# Shaping a minibinder for a phage tail assembly chaperone

A tyrosine on one target helix marks the edge of this site on a bacterial phage tail assembly chaperone. The binder has three helices and 71 residues.

Target: MAVIVSKLKPTFTAPAALFLPGDGGEHEVVNFEVEFKRQPAKERDALNDRYIKGEITISQLLDEIVVGWAGFADESGQPVPYSHAERQETDAEYSGVEQAMAVSWFDHAFINQRAAAVKNSKAPSLTTSAPTKQTATS

Starting binder: SVEEVDQFAAAAAEKLRQFLGDPTEENAEDFEYWIELFEAELKASDISPEDRRKYERKIEGFKQLFERARQ

Predicted starting complex, target first:
Amino acid sequence: MAVIVSKLKPTFTAPAALFLPGDGGEHEVVNFEVEFKRQPAKERDALNDRYIKGEITISQLLDEIVVGWAGFADESGQPVPYSHAERQETDAEYSGVEQAMAVSWFDHAFINQRAAAVKNSKAPSLTTSAPTKQTATS
Amino acid sequence: SVEEVDQFAAAAAEKLRQFLGDPTEENAEDFEYWIELFEAELKASDISPEDRRKYERKIEGFKQLFERARQ
Repeated sequence: MAVIVSKLKPTFTAPAALFLPGDGGEHEVVNFEVEFKRQPAKERDALNDRYIKGEITISQLLDEIVVGWAGFADESGQPVPYSHAERQETDAEYSGVEQAMAVSWFDHAFINQRAAAVKNSKAPSLTTSAPTKQTATS
Repeated sequence: SVEEVDQFAAAAAEKLRQFLGDPTEENAEDFEYWIELFEAELKASDISPEDRRKYERKIEGFKQLFERARQ
């Protein structure tokens, strides 16, 4: 007996961005990618509830959900493989790395039409993809 | 539509990233403005209950990241 089961990959990759202070009061945007576990909705939602209630930290949340990353390199330009220890070291050097990873998870793990739309769409260039900020009198 | 809601979700996410990287009062106010627009668009939408719940959980996560960063 043959059973055809359509299964998603056990992980997915999502973009992340870190905004760092730059020269002259500008900031630099560091783009990287995070590989997250594709969790069942029940487990994903329970983890979110624990985070919202303050029962776990951002670091503890990331321990549960992150399995990899891409876009970080060492001093000699070689890719840095993901590990918990390397994440901690990188966050200590570039404050906000863990926050950037968490935003990526919330943005992409709960529902995200951009990934489906981008597959065959013209290149969207909106930094804000909503309508422009409007006053009530517009 | 899900597409219209998702545009507001993307805008809120971008403002959150900007605030987390540069936590000025102006950037906090920008995030607060766009997360409220996201909530309003979601409320006005006719998307499925399942999709609505998923966006609601995203809003909860965004707000928690914002609130922890302000503390």

All structures and binding effects here are computed predictions, not measurements. Mutations are in the binder, and each mutant is built on the working design, the best so far.

## 1. E60Y+F62Y+R68H

On binder helix 3, Glu60 touches target Ile52, Phe62 meets Phe106 and Asp107, and Arg68 hydrogen-bonds to the backbone of Tyr51 and Ile56. How should this mutant rank in predicted binding?

Result: Far below the working design. No reliable complex emerges, and the three mutations cannot be judged separately.

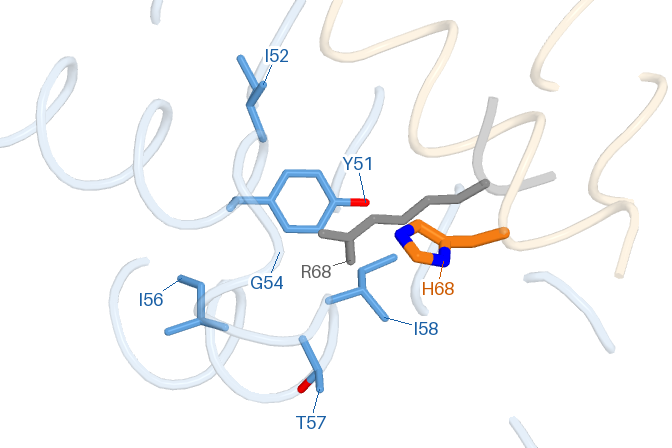
R68H near target Tyr51 and Ile56, with the old side chain gray, the new one orange and target residues blue. Each close-up shows one of several predicted models, with close polar atoms joined by dashes; only those that persist from model to model count as bonds in the text.

## 2. P49D

Binder Pro49, in helix 3, has no lasting target contact. Is P49D predicted to be an improvement?

Result: No, roughly equal, so it is not kept. Aspartate also stays clear of the target, probably explaining the indifference.

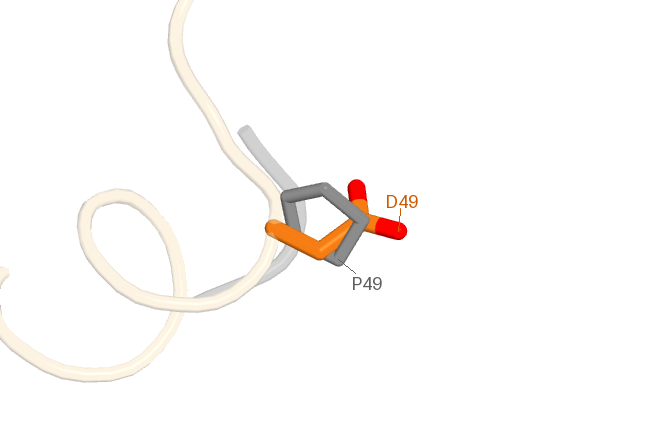
P49D, with no target residue close enough to draw.

## 3. E14Y

Binder Glu14, in helix 1, grazes target Phe19 and Thr127. What happens to predicted binding with tyrosine here?

Result: It likely goes up, and E14Y is kept. Tyrosine rests against both residues, its broad ring presumably suiting Phe19 better than a carboxylate does.

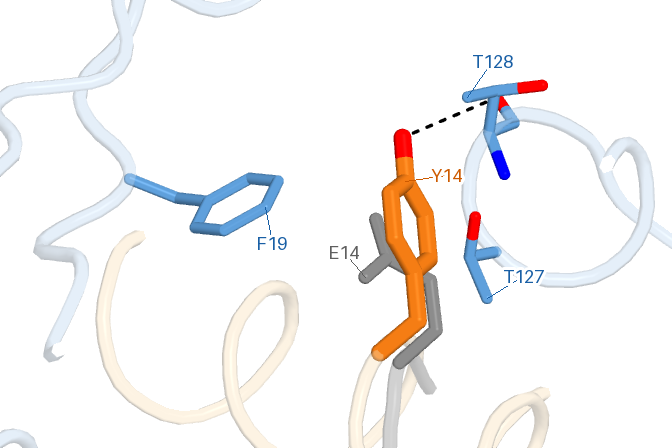
E14Y beside target Phe19 and Thr127.

## 4. K15N+R57H+R68Q

Binder Lys15, in helix 1, brushes target Ala130 and Pro131. In helix 3, Arg57 touches Phe110 and forms salt bridges with Asp45 and Asp49, while Arg68 bonds to the backbone of Tyr51 and Ile56. What happens to modelled binding with these mutations?

Result: It probably improves, and all three are kept. The binder shifts, losing its Asp6 salt bridge to target Arg114. Asn15 makes no lasting contact, His57 lies against Asp45 and Phe110 and hydrogen-bonds to Asn48, and Gln68 hydrogen-bonds to Tyr51. The new bonds may outweigh the lost bridges, but no single mutation can take the credit.

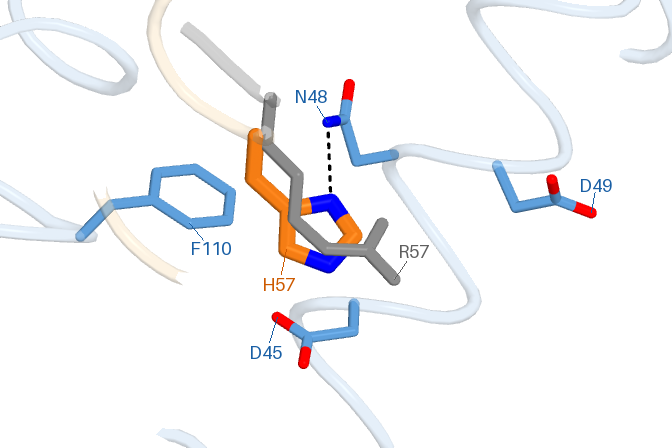
R57H among target Asp45, Asn48, Asp49 and Phe110.

## 5. Q18L+E60I+Q68L

Binder Gln18, in helix 1, skims target Phe19, Glu60 touches Ile52, and Gln68 bonds to Tyr51. Is this mutant a predicted improvement or regression?

Result: A large regression, with no dependable pose. Leucine cannot supply Gln68's hydrogen bond, though any of the three mutations could be responsible.

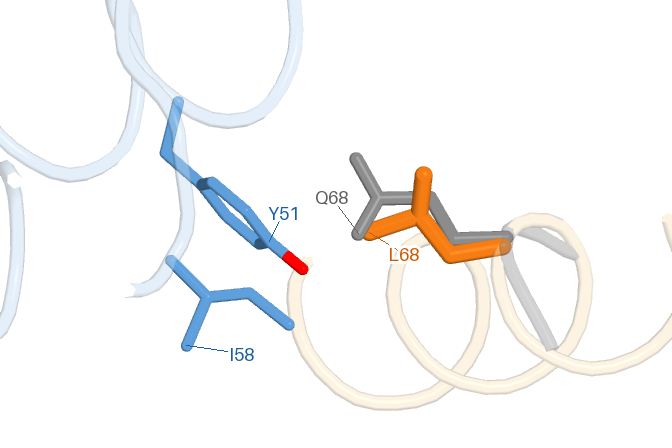
Q68L near target Tyr51 and Ile58, overlaid on the earlier pose.

## 6. E60F

Binder Glu60 lies against target Ile52. Where should E60F rank in predicted binding?

Result: Below the working design. Phenylalanine still touches Ile52 but gains no partner, while binder Trp34 loses target Pro124. A larger hydrophobic group apparently brings no benefit here.

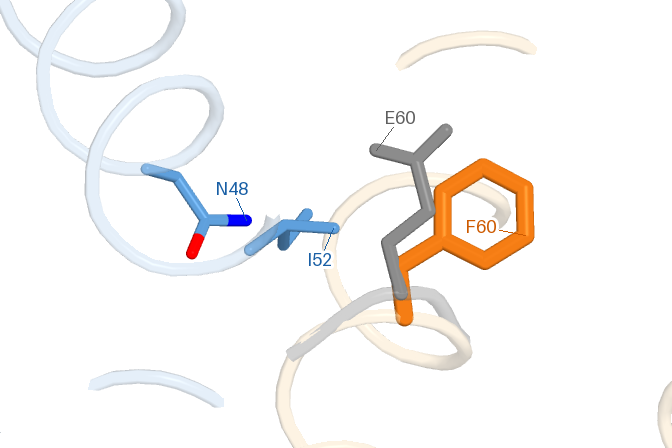
E60F beside target Asn48 and Ile52.

## 7. R17L

Binder Arg17, in helix 1, lies across target Phe19 and Val103 and forms a salt bridge with Asp107. Is R17L predicted to improve binding?

Result: No, it is a large step backward, leaving no credible complex. Leucine offers hydrophobic surface but no charge, suggesting that pairing with Asp107 matters.

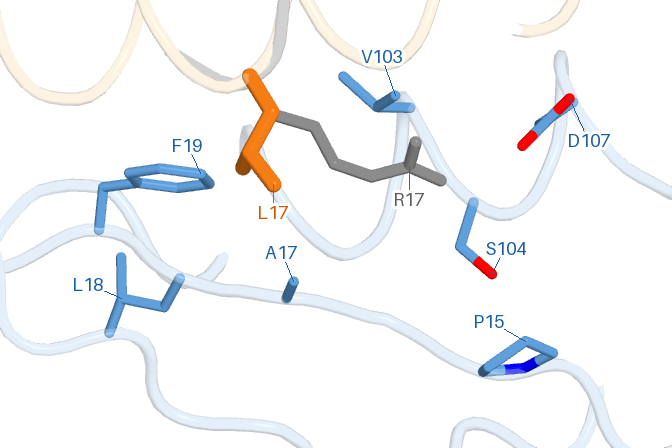
R17L near target Phe19, Val103 and Asp107, overlaid on the earlier pose.

## 8. A10E+H57L+Q64I

Binder Ala10, in helix 1, touches target Val118. In helix 3, His57 bonds to Asn48, and Gln64 rests on Tyr51 and Ile52. What happens to computed binding?

Result: It likely drops sharply. The pose moves, and Glu10 only grazes Lys119. Leu57 keeps Asp45 and Phe110 but loses the Asn48 bonds, while Ile64 keeps both neighbors. The missing bonds or the larger residue at position 10 could be at fault.

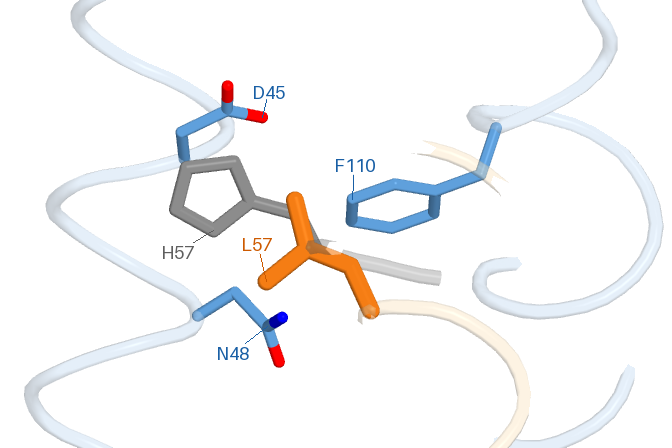
H57L among target Asp45, Asn48 and Phe110.

## 9. H57E

Binder His57 contacts target Asp45 and Phe110 and bonds to Asn48. What happens to predicted binding with glutamate here?

Result: It probably deteriorates. The binder shifts, the Asn48 bonds disappear, and Glu57 brings negative charge close to Asp45. Repulsion and lost hydrogen bonding plausibly both contribute.

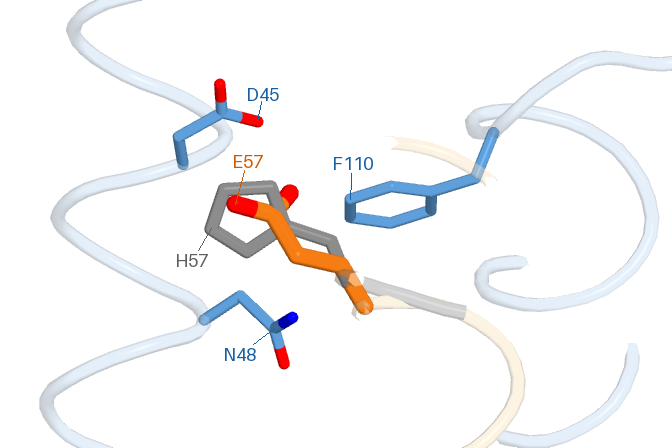
H57E beside target Asp45, Asn48 and Phe110.

## 10. E60V

Binder Glu60 touches target Ile52. Is valine a predicted improvement or regression?

Result: A regression. Valine keeps that contact, but the pose shifts and binder Trp34 and Lys54 lose target Pro124 and Ile111, respectively. Since phenylalanine also falls short, this position may prefer a polar residue, although the contacts do not show why.

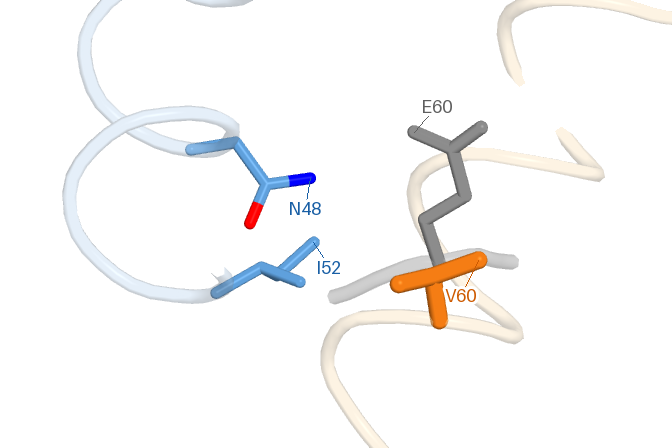
E60V near target Asn48 and Ile52.

## 11. A10Y

Binder Ala10 sits against target Val118. How should A10Y rank in predicted binding?

Result: Far below the working design. Tyrosine meets Arg114 instead, the binder moves, and its Lys54 loses target Phe110. Together with the mutant carrying A10E, this suggests little room for a larger side chain.

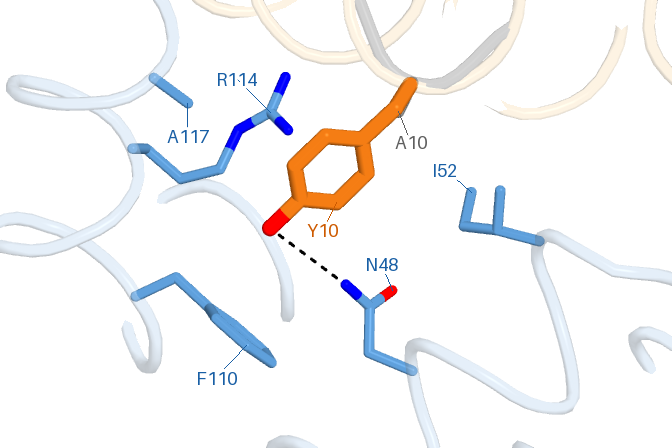
A10Y near target Phe110, Arg114 and Ala117, with the old binder overlaid on the new pose.

## 12. Q64I

Binder Gln64 rests on target Tyr51 and Ile52. Is Q64I alone predicted to be an improvement?

Result: No, roughly equal, and Gln64 stays. Isoleucine holds both contacts despite a shifted pose. The loss in mutant 8 therefore probably comes from A10E, H57L or both.

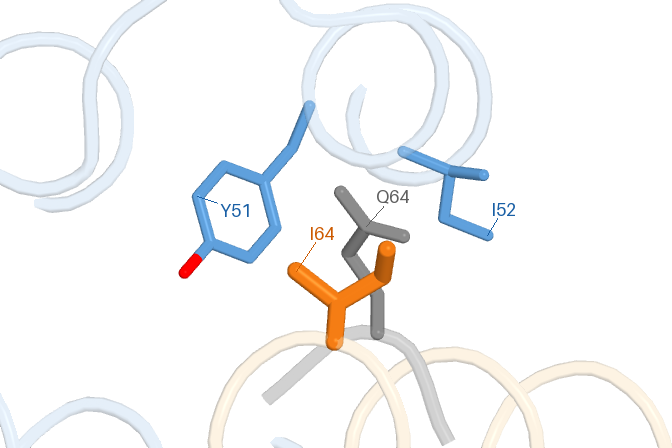
Q64I against target Tyr51 and Ile52.

## 13. R17V

Binder Arg17 spans target Phe19, Val103 and Asp107. What happens to predicted binding with valine here?

Result: It likely falls steeply, and no trustworthy pose remains. Like leucine, valine lacks the reach and positive charge that this spot seems to need.

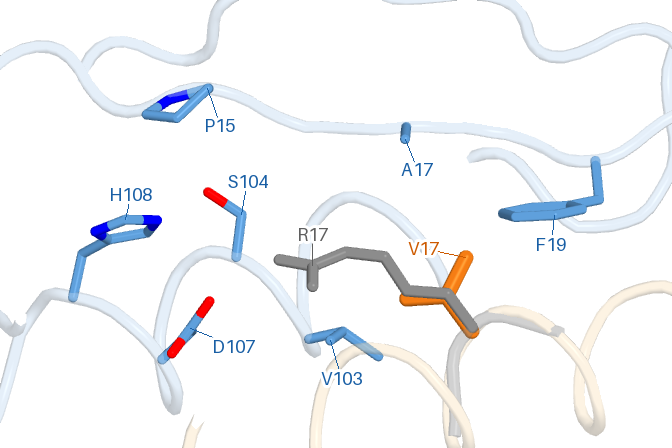
R17V near target Phe19, Val103 and Asp107, overlaid on the earlier pose.

## 14. L20E

Binder Leu20, in helix 1, leans on target Gln99. What happens to modelled binding with L20E?

Result: It probably deteriorates greatly, with no convincing complex. Burying a carboxylate in place of leucine may be costly, though without a pose this remains a guess.

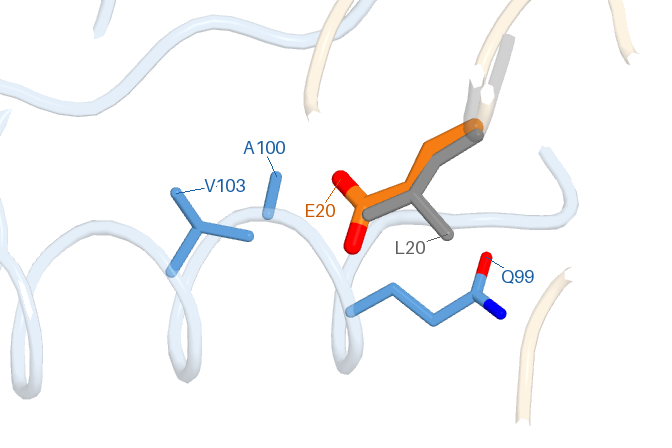
L20E near target Gln99, Ala100 and Val103, overlaid on the earlier pose.

## 15. K54N

Binder Lys54, in helix 3, touches target Phe110 and Ile111. Is K54N a predicted improvement or regression?

Result: An improvement, and it is kept. Asparagine retains Phe110 and hydrogen-bonds to Arg44 and the Ile111 backbone. The pose adjusts, bringing binder Asp51 and Tyr55 against target Asn112. A neutral amide that both donates and accepts hydrogen bonds probably suits Arg44 better than another positive charge.

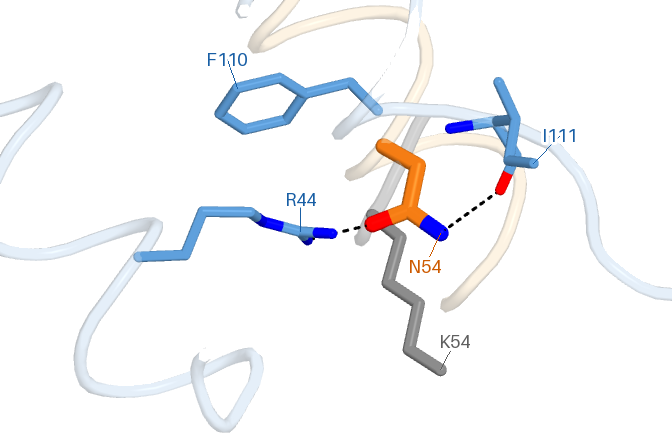
K54N among target Arg44, Phe110 and Ile111.

## 16. Q64E

Binder Gln64 contacts target Tyr51 and Ile52. Where should Q64E rank in predicted binding?

Result: Level with the working design, so it is not kept. Glutamate preserves both contacts, and a new salt bridge between binder Asp30 and target Lys133 brings no clear gain. Position 64 appears tolerant.

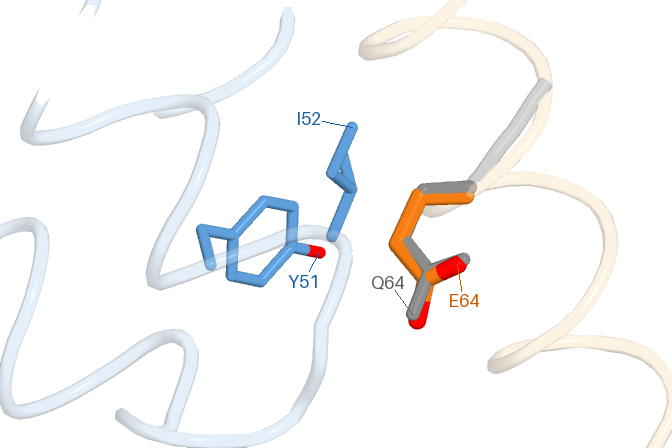
Q64E against target Tyr51 and Ile52.

## What the predictions favor

The best design is mutant 15, carrying E14Y, K15N, K54N, R57H and R68Q. Its modelled interface is confident, and it is predicted to bind far better than the starting binder.

Final binder: SVEEVDQFAAAAAYNLRQFLGDPTEENAEDFEYWIELFEAELKASDISPEDRRNYEHKIEGFKQLFEQARQ

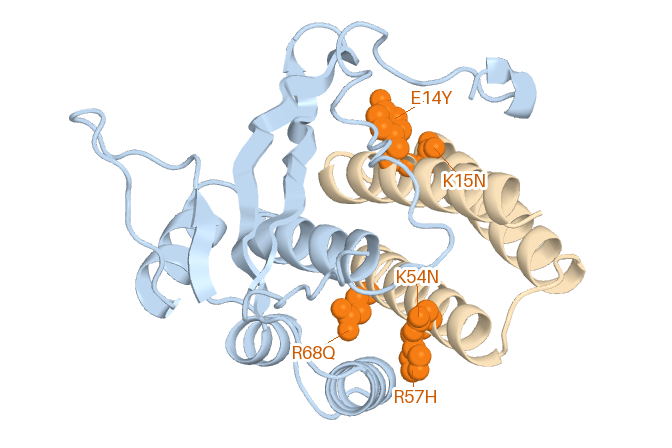
The final complex, with the target pale blue, the binder pale orange and changed side chains as orange spheres.

On binder helix 1, the predictions favor a small residue at 10, an aromatic at 14 against target Phe19, arginine at 17 reaching Asp107, and leucine at 20 beside Gln99.

On helix 3, they favor neutral hydrogen-bonding side chains: Asn54 facing target Arg44 and Ile111, His57 facing Asn48, and Gln68 facing Tyr51, though the last two arrive together and their separate shares are uncertain. Binder Lys58 pairs with target Asp107, while Phe62 and Leu65 cover Phe106, but none of these is tested alone. Position 64 accepts glutamine, isoleucine or glutamate.

The predictions argue against bulk at binder position 10, short hydrophobic residues at 17, negative charge at 20 or 57, and hydrophobic replacements for Glu60.